# Fitting a nanobody to a SirA family protein

The surface this nanobody covers, on a SirA family protein from Paracoccaceae, is a helical stretch lying beside a pair of strands and the loop between them. Much of it is hydrophobic, with small side chains on the helical part, a phenylalanine on one strand and a histidine adding a polar ring. Every structure and binding change described here is a computer prediction, not a laboratory observation.

Target sequence: MNTGVGQGEVELDCEGLLCPLPVLRARKRLLAMAPGQVLALRASDAMAAVDLPHFCAGAGHEFLGAESVGAVTVYRIRRGADQQNAGE

Starting nanobody: ELQLVESGGGLVQAGGSLTVSCAASGFVSGIPVDGWSRQAPGKERELVAAIIMGKWIVYADTVKGRFTISRDNAKNTLYLQMNSLKPEDTAMYYCAKYVDRGWSLIAYWGQGTQVTVSG

Co-folded model of the target and the binder:
């Protein structure tokens, strides 16, 4: 938490993980973040390009984009507002 | 209903280039992910390139720098430009459109077009 929140993005390393693990990790991490914070998720499984935008639409998070960085793709997701669309 | 038809496959020598196309007809609602997948004999189908919401492009590591995905919205056609082809790129190439239908993600597939790279 230290300097990361005030200066930038929350990082999550999902390199080497296969579907559905990047989405499950993203869901857990986003729930622990404040609305408006940005998650930077590294993934190497190409199916993350299909799964993550779908997850964002269903969970009320904003898909900000995807960027190729060497062997991985970095996905950026803005944590949405708190909603009554998740179980307690 | 949405129909996808691939074309442009063929035989090419290693190091060569080829463009495959996917013409879409029909309509689906939502913001899709357009993609190219391939399946070599005895292997599982793998996604090699995708365009997310018409904006963000993702490639599998095995094709980065060699393949380029693009879309012509006026023709409703998806392209895959393949350069520096290798024998291991030999596969049936399928286009797909993934559409969020509320509760589920629906994939529409074409019939495929064969690309064979001889070395």
């Amino acid at each position: 938490m230290n300097t990361g929140v005030g200066q930038g993005e929350v990082e999550l390393d999902c390199e080497g993980l296969l579907c559905p693990l990047p989405v499950l990790r993203a869901r857990k991490r986003l729930l622990a973040m404040a609305p408006g914070q940005v998650l930077a998720l590294r993934a190497s499984d190409a199916m993350a390009a299909v799964d993550l935008p779908h997850f964002c639409a269903g969970a009320g998070h904003e898909f900000l984009g995807a960027e190729s960085v060497g062997a991985v793709t970095v996905y950026r997701i803005r944590r949405g507002a708190d909603q009554q669309n998740a179980g307690e | 209903e949405l129909q996808l038809v691939e074309s442009g496959g063929g035989l090419v020598q290693a190091g060569g280039s080829l463009t495959v196309s996917c013409a879409a007809s029909g309509f689906v609602s939502g913001i899709p992910v357009d993609g190219w997948s391939r399946q070599a004999p005895g292997k599982e189908r793998e996604l090699v390139a995708a365009i997310i919401m018409g904006k963000w492009i993702v490639y599998a590591d095995t094709v980065k720098g060699r393949f380029t995905i693009s879309r012509d919205n006026a023709k409703n056609t998806l392209y895959l430009q393949m350069n520096s082809l290798k024998p291991e790129d030999t596969a049936m190439y399928y286009c797909a459109k993934y559409v969020d239908r509320g509760w589920s993600l629906i994939a529409y597939w074409g019939q495929g077009t064969q690309v064979t790279v001889s070395g």

Numbering runs sequentially along each chain and does not follow an antibody scheme.

In the starting model, the binder's V33, Y98 and L105 gather around the target's V50, while D100 and L105 meet the target's H54. The binder's CDR2 loop spans the helical stretch and the strands through I52, M53, W56 and V58. Its framework contributes too: L47 rests on the target's A46 and M47, and D61 and K64 reach the target's loop.

Each design is built from and compared with the best one so far, called the reference. At first, that is the starting nanobody.

## Around the target's V50

The first design carries Y98I in CDR3, replacing a tyrosine that rests against the target's V50. The prediction flags a large loss of affinity. The model no longer places the binder reliably, so there are no new contacts to read. Isoleucine is hydrophobic too, which suggests that the position needs something more, perhaps the reach and flat face of the ring.

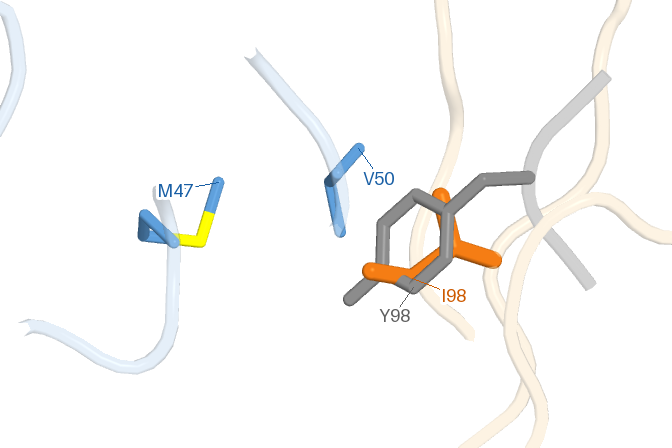
Y98I beside the target's M47 and V50, with the old side chain in gray, the new one in orange and target residues in blue. Here and below, any dashes link polar atoms that lie close in one sampled model; some don't hold up in repeat predictions, and the text doesn't count them.

V33M lengthens a CDR1 side chain that also touches the target's V50. Judged against the reference, this design's predicted hold is far looser. No dependable binding arrangement emerges. A compact valine may fill a space that cannot take a longer chain.

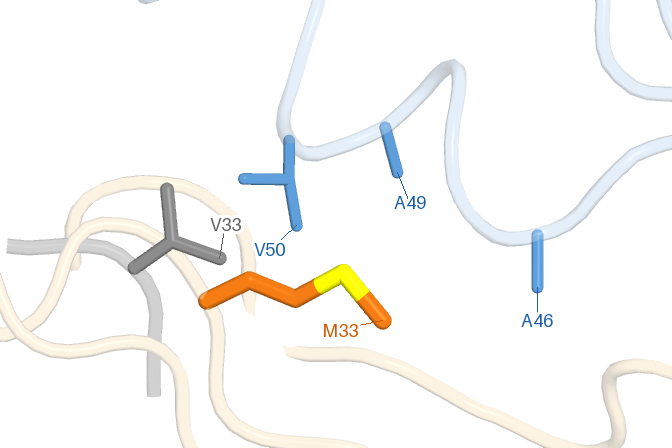
V33M with the target's A46, A49 and V50.

## CDR2 against the strand

The binder's W56 lies across the target's F63, L64 and G65, and W56S exchanges its double ring for a small polar group. With this mutation, computed affinity falls sharply, and the binder's position becomes uncertain. Glycine has no side chain, so the target's G65 probably leaves a flat patch that tryptophan can cover and serine cannot.

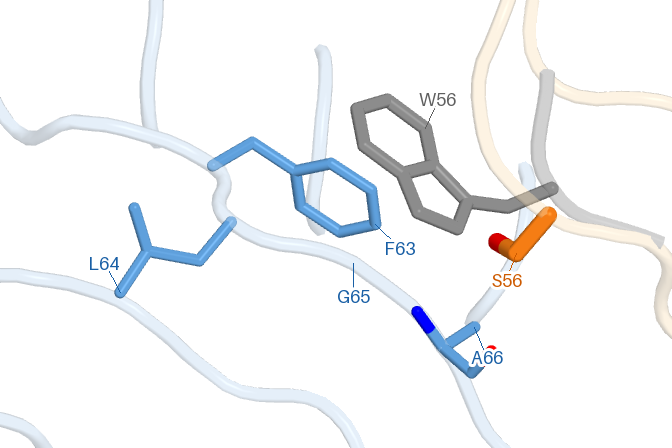
W56S, overlaid on the reference's pose, with the target's F63, L64, G65 and A66.

W56Q replaces the same strand-covering tryptophan with glutamine, which is longer than serine and can donate and accept hydrogen bonds. The model signals a large drop in affinity and finds no convincing fit. Extra length and a polar tip apparently do not substitute for a broad ring.

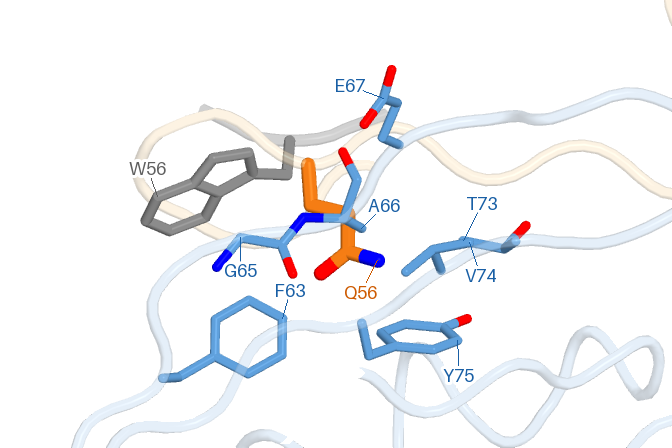
W56Q, overlaid on the reference's pose, with the target's F63, G65, A66, E67, T73, V74 and Y75.

## CDR3 along the helical stretch

S104N alters a binder serine that only grazes the target's H54. Next to the reference, the modelled grip is neither firmer nor looser. Asparagine makes the same glancing contact, so it likely has little to add or disturb. The serine stays.

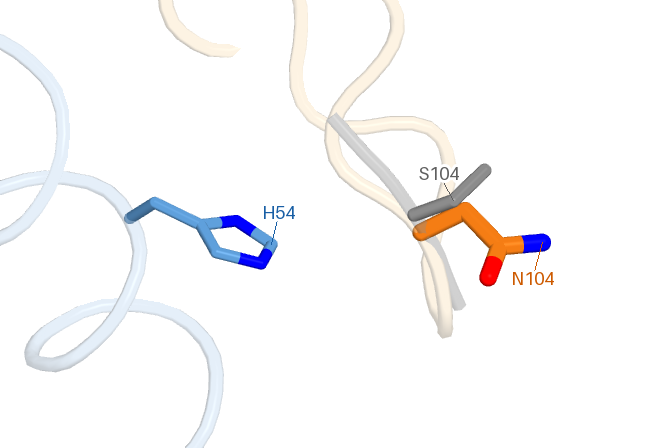
S104N near the target's H54.

Y98R puts a long, positively charged side chain in place of the tyrosine that meets the target's V50. With arginine there, expected affinity drops steeply, and the complex cannot be modelled with confidence. Together with Y98I, this suggests that neither hydrophobicity nor length alone replaces the aromatic ring.

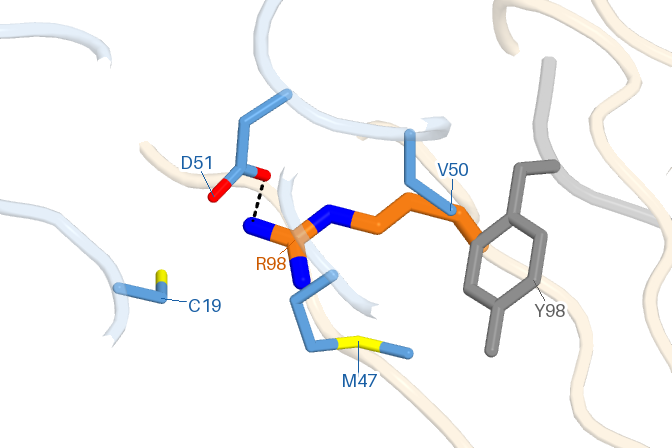
Y98R with the target's C19, M47, V50 and D51.

D100H swaps an aspartate, hydrogen-bonded to the target's H54, for a histidine. The prediction points to a gain in affinity. The binder's H100 keeps the hydrogen bond and also leans against H54. The benefit could come from that added contact or from removing a negative charge, which is costly to shield from water. This design becomes the reference.

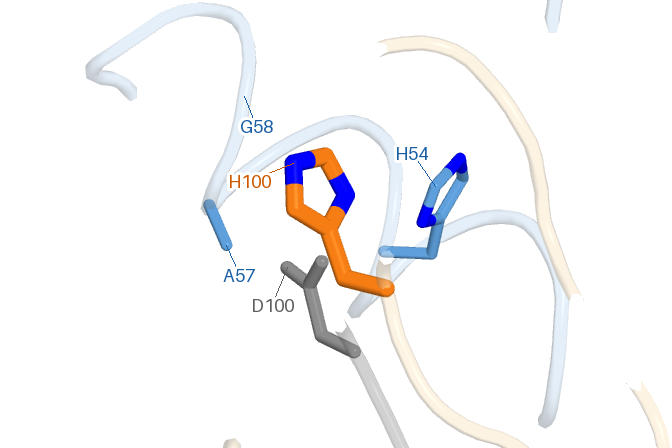
D100H with the target's H54, A57 and G58.

## Beside the target's P53 and F63

The binder's M53 touches the target's P53 and F63, and M53V makes it shorter and branched. Compared with the new reference, the predicted hold is looser. Valine keeps no consistent contact with the target, though that alone need not be the cause. The mutation is dropped.

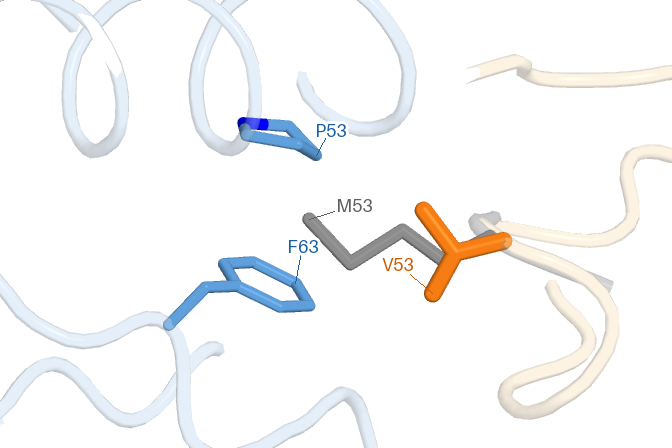
M53V with the target's P53 and F63.

M53G removes that same side chain from the target's P53 and F63 altogether. With glycine, computed affinity stays about where it was. Position 53 again loses its contacts, while the binder's H100 picks up the target's A57. The methionine's contacts therefore look dispensable, and valine's penalty may instead come from branching close to the backbone, which restricts the shape of a loop. The reference keeps M53.

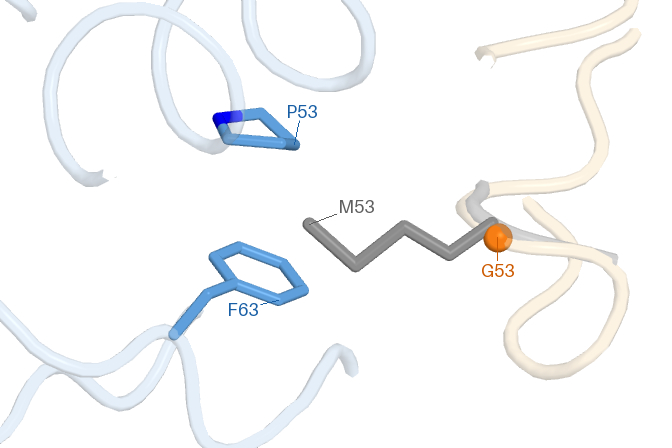
M53G with the target's P53 and F63.

## Across the binding loops

The next design combines V58Q, W103T and L105T. In the reference, V58 sits against the target's A49, W103 brushes the target's H54, and L105 presses on that histidine. The model flags a large affinity loss and gives no trustworthy placement. All three mutations trade hydrophobic side chains for more polar ones, a plausible cost on this surface, but the blame cannot be assigned to any one of them. None is kept.

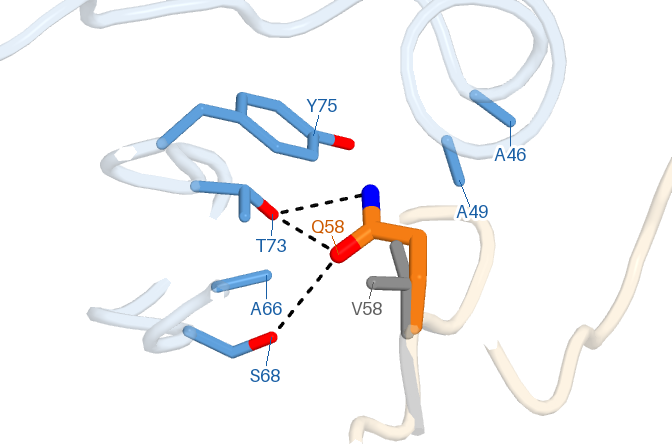
V58Q with the target's A46, A49, A66, S68, T73 and Y75.

V33R brings arginine to the site where the binder's valine meets the target's V50. Against the reference, the expected hold is much looser, and the binding geometry is unresolved. Since uncharged methionine also does badly here, excess length is the simplest shared explanation, with charge a possible extra burden.

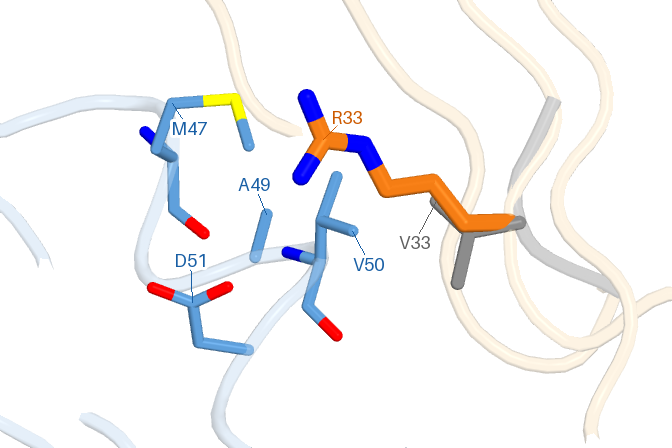
V33R, overlaid on the reference's pose, with the target's M47, A49, V50 and D51.

W56M substitutes a flexible hydrophobic chain for the tryptophan over the target's F63, L64 and G65. With methionine, predicted affinity falls a long way, and again no reliable complex results. Small polar, longer polar and hydrophobic replacements all fare poorly, so tryptophan's size and rigid, flat shape probably matter. The reference still carries only D100H.

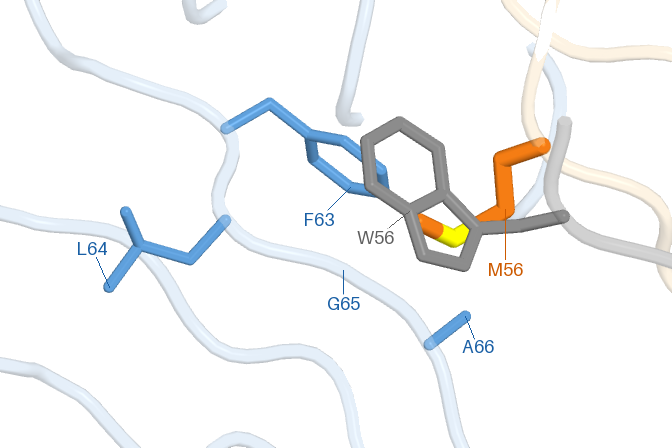
W56M with the target's F63, L64, G65 and A66.

## Around the target's H54

P32L changes a CDR1 proline that has no lasting contact with the target. The prediction signals a large gain in affinity. The new leucine reaches the target's P53 and H54, and the binder's H100 adds a contact with the target's A57. Leucine likely buries surface that proline leaves uncovered, and freeing the backbone from proline's ring may also help the loop settle. This design becomes the reference.

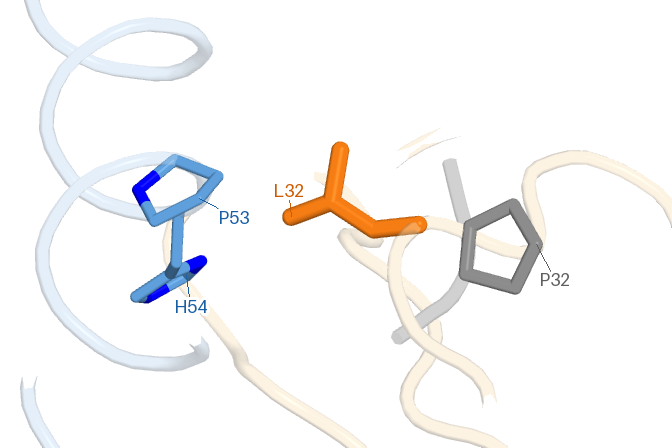
P32L with the target's P53 and H54.

M53Y, W103G and S104G come together. In the current reference, M53 touches the target's F63, while W103 and S104 only skim the target's H54. Judged against that reference, the modelled hold is firmer.

Y53 keeps the contact with F63, and both glycines remain at the fringe of H54. Elsewhere, the binder's W56 extends to the target's A66, and L32 loses the target's P53. An aromatic partner may suit F63, or the glycines may relax CDR3, but no design separates these effects. All three mutations pass into the new reference.

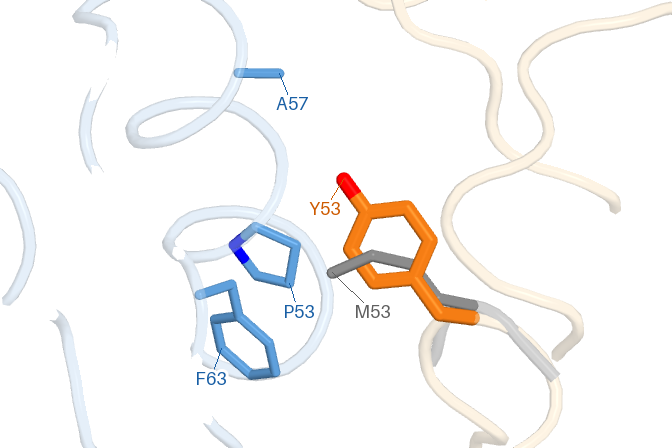
M53Y with the target's P53, A57 and F63.

H100Y puts a larger ring in place of the binder histidine, which hydrogen-bonds to the target's H54 and rests on both H54 and A57. With tyrosine, computed affinity is essentially unchanged. Y100 loses the hydrogen bond but covers the target's H54, A57 and G58. The binder's L32 also regains the target's P53, while L105 lets go of V50. These gains and losses may cancel, and the reference retains H100.

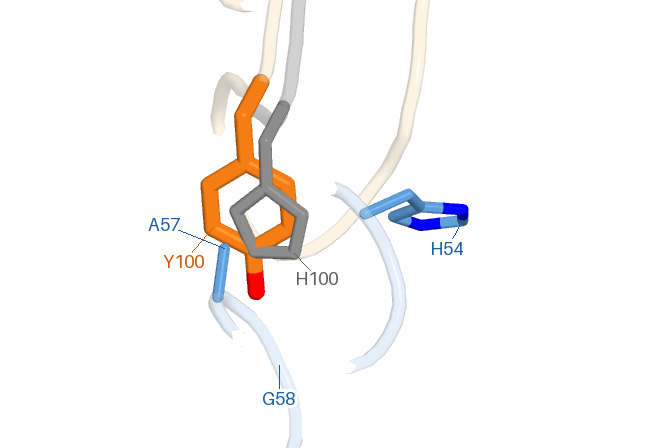
H100Y with the target's H54, A57 and G58.

H100S replaces the same histidine, lying against the target's H54 and A57, with a small hydroxyl-bearing side chain. The model indicates no real change in affinity. Serine keeps only the hydrogen bond to H54, so a ring appears optional. Histidine, tyrosine and serine can all be neutral, which suggests that D100H helps mainly by removing a negative charge, although aspartate is compared only in an earlier background. H100 stays.

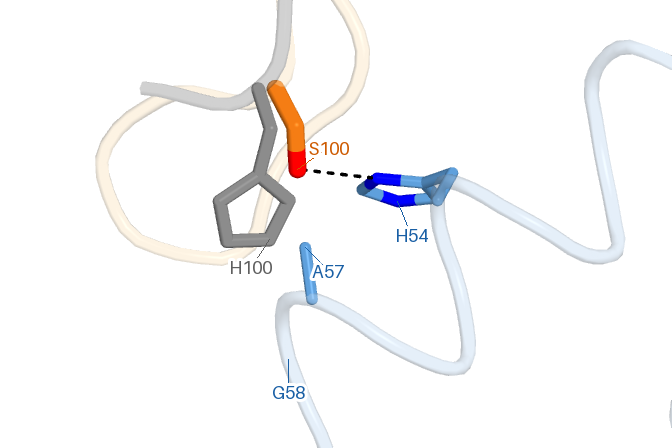
H100S with the target's H54, A57 and G58.

## What this surface asks of a binder

The best design overall carries P32L, M53Y, D100H, W103G and S104G. It is predicted to bind far better than the starting nanobody, and its interface is modelled with confidence.

Final sequence: ELQLVESGGGLVQAGGSLTVSCAASGFVSGILVDGWSRQAPGKERELVAAIIYGKWIVYADTVKGRFTISRDNAKNTLYLQMNSLKPEDTAMYYCAKYVHRGGGLIAYWGQGTQVTVSG

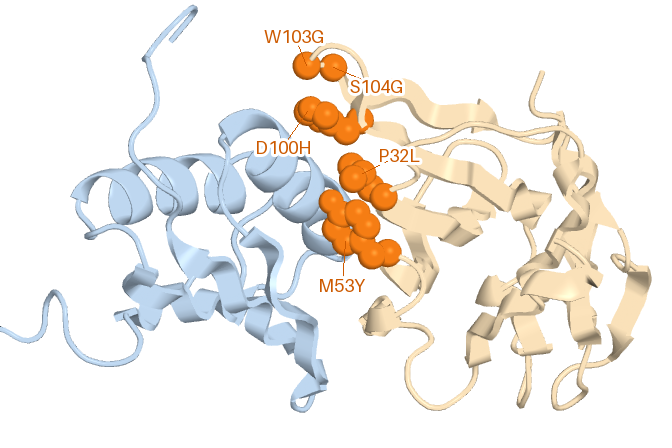
The whole final complex, with the target in pale blue, the binder in pale orange and the side chains that differ from the start as orange spheres.

The predictions favor a largely hydrophobic binding face with closely matched shapes. Its anchors are the binder's broad W56 over the target strand from F63 to A66, and a compact V33 and aromatic Y98 against the target's V50. A leucine at binder position 32, reaching the target's H54, gives the largest predicted gain. The binder's L47, I52, V58 and L105 complete the hydrophobic cover, and its K64 hydrogen-bonds to the backbone of the target's G70, though none of these is varied alone.

Other binder positions allow more choice. Position 100 accepts histidine, tyrosine or serine. Position 53 accepts methionine or glycine, as well as tyrosine in the company of glycines at 103 and 104.

The predictions argue against long side chains at 33, giving up the aromatic rings at 56 or 98, valine at 53, aspartate at 100, and making 58, 103 and 105 polar together.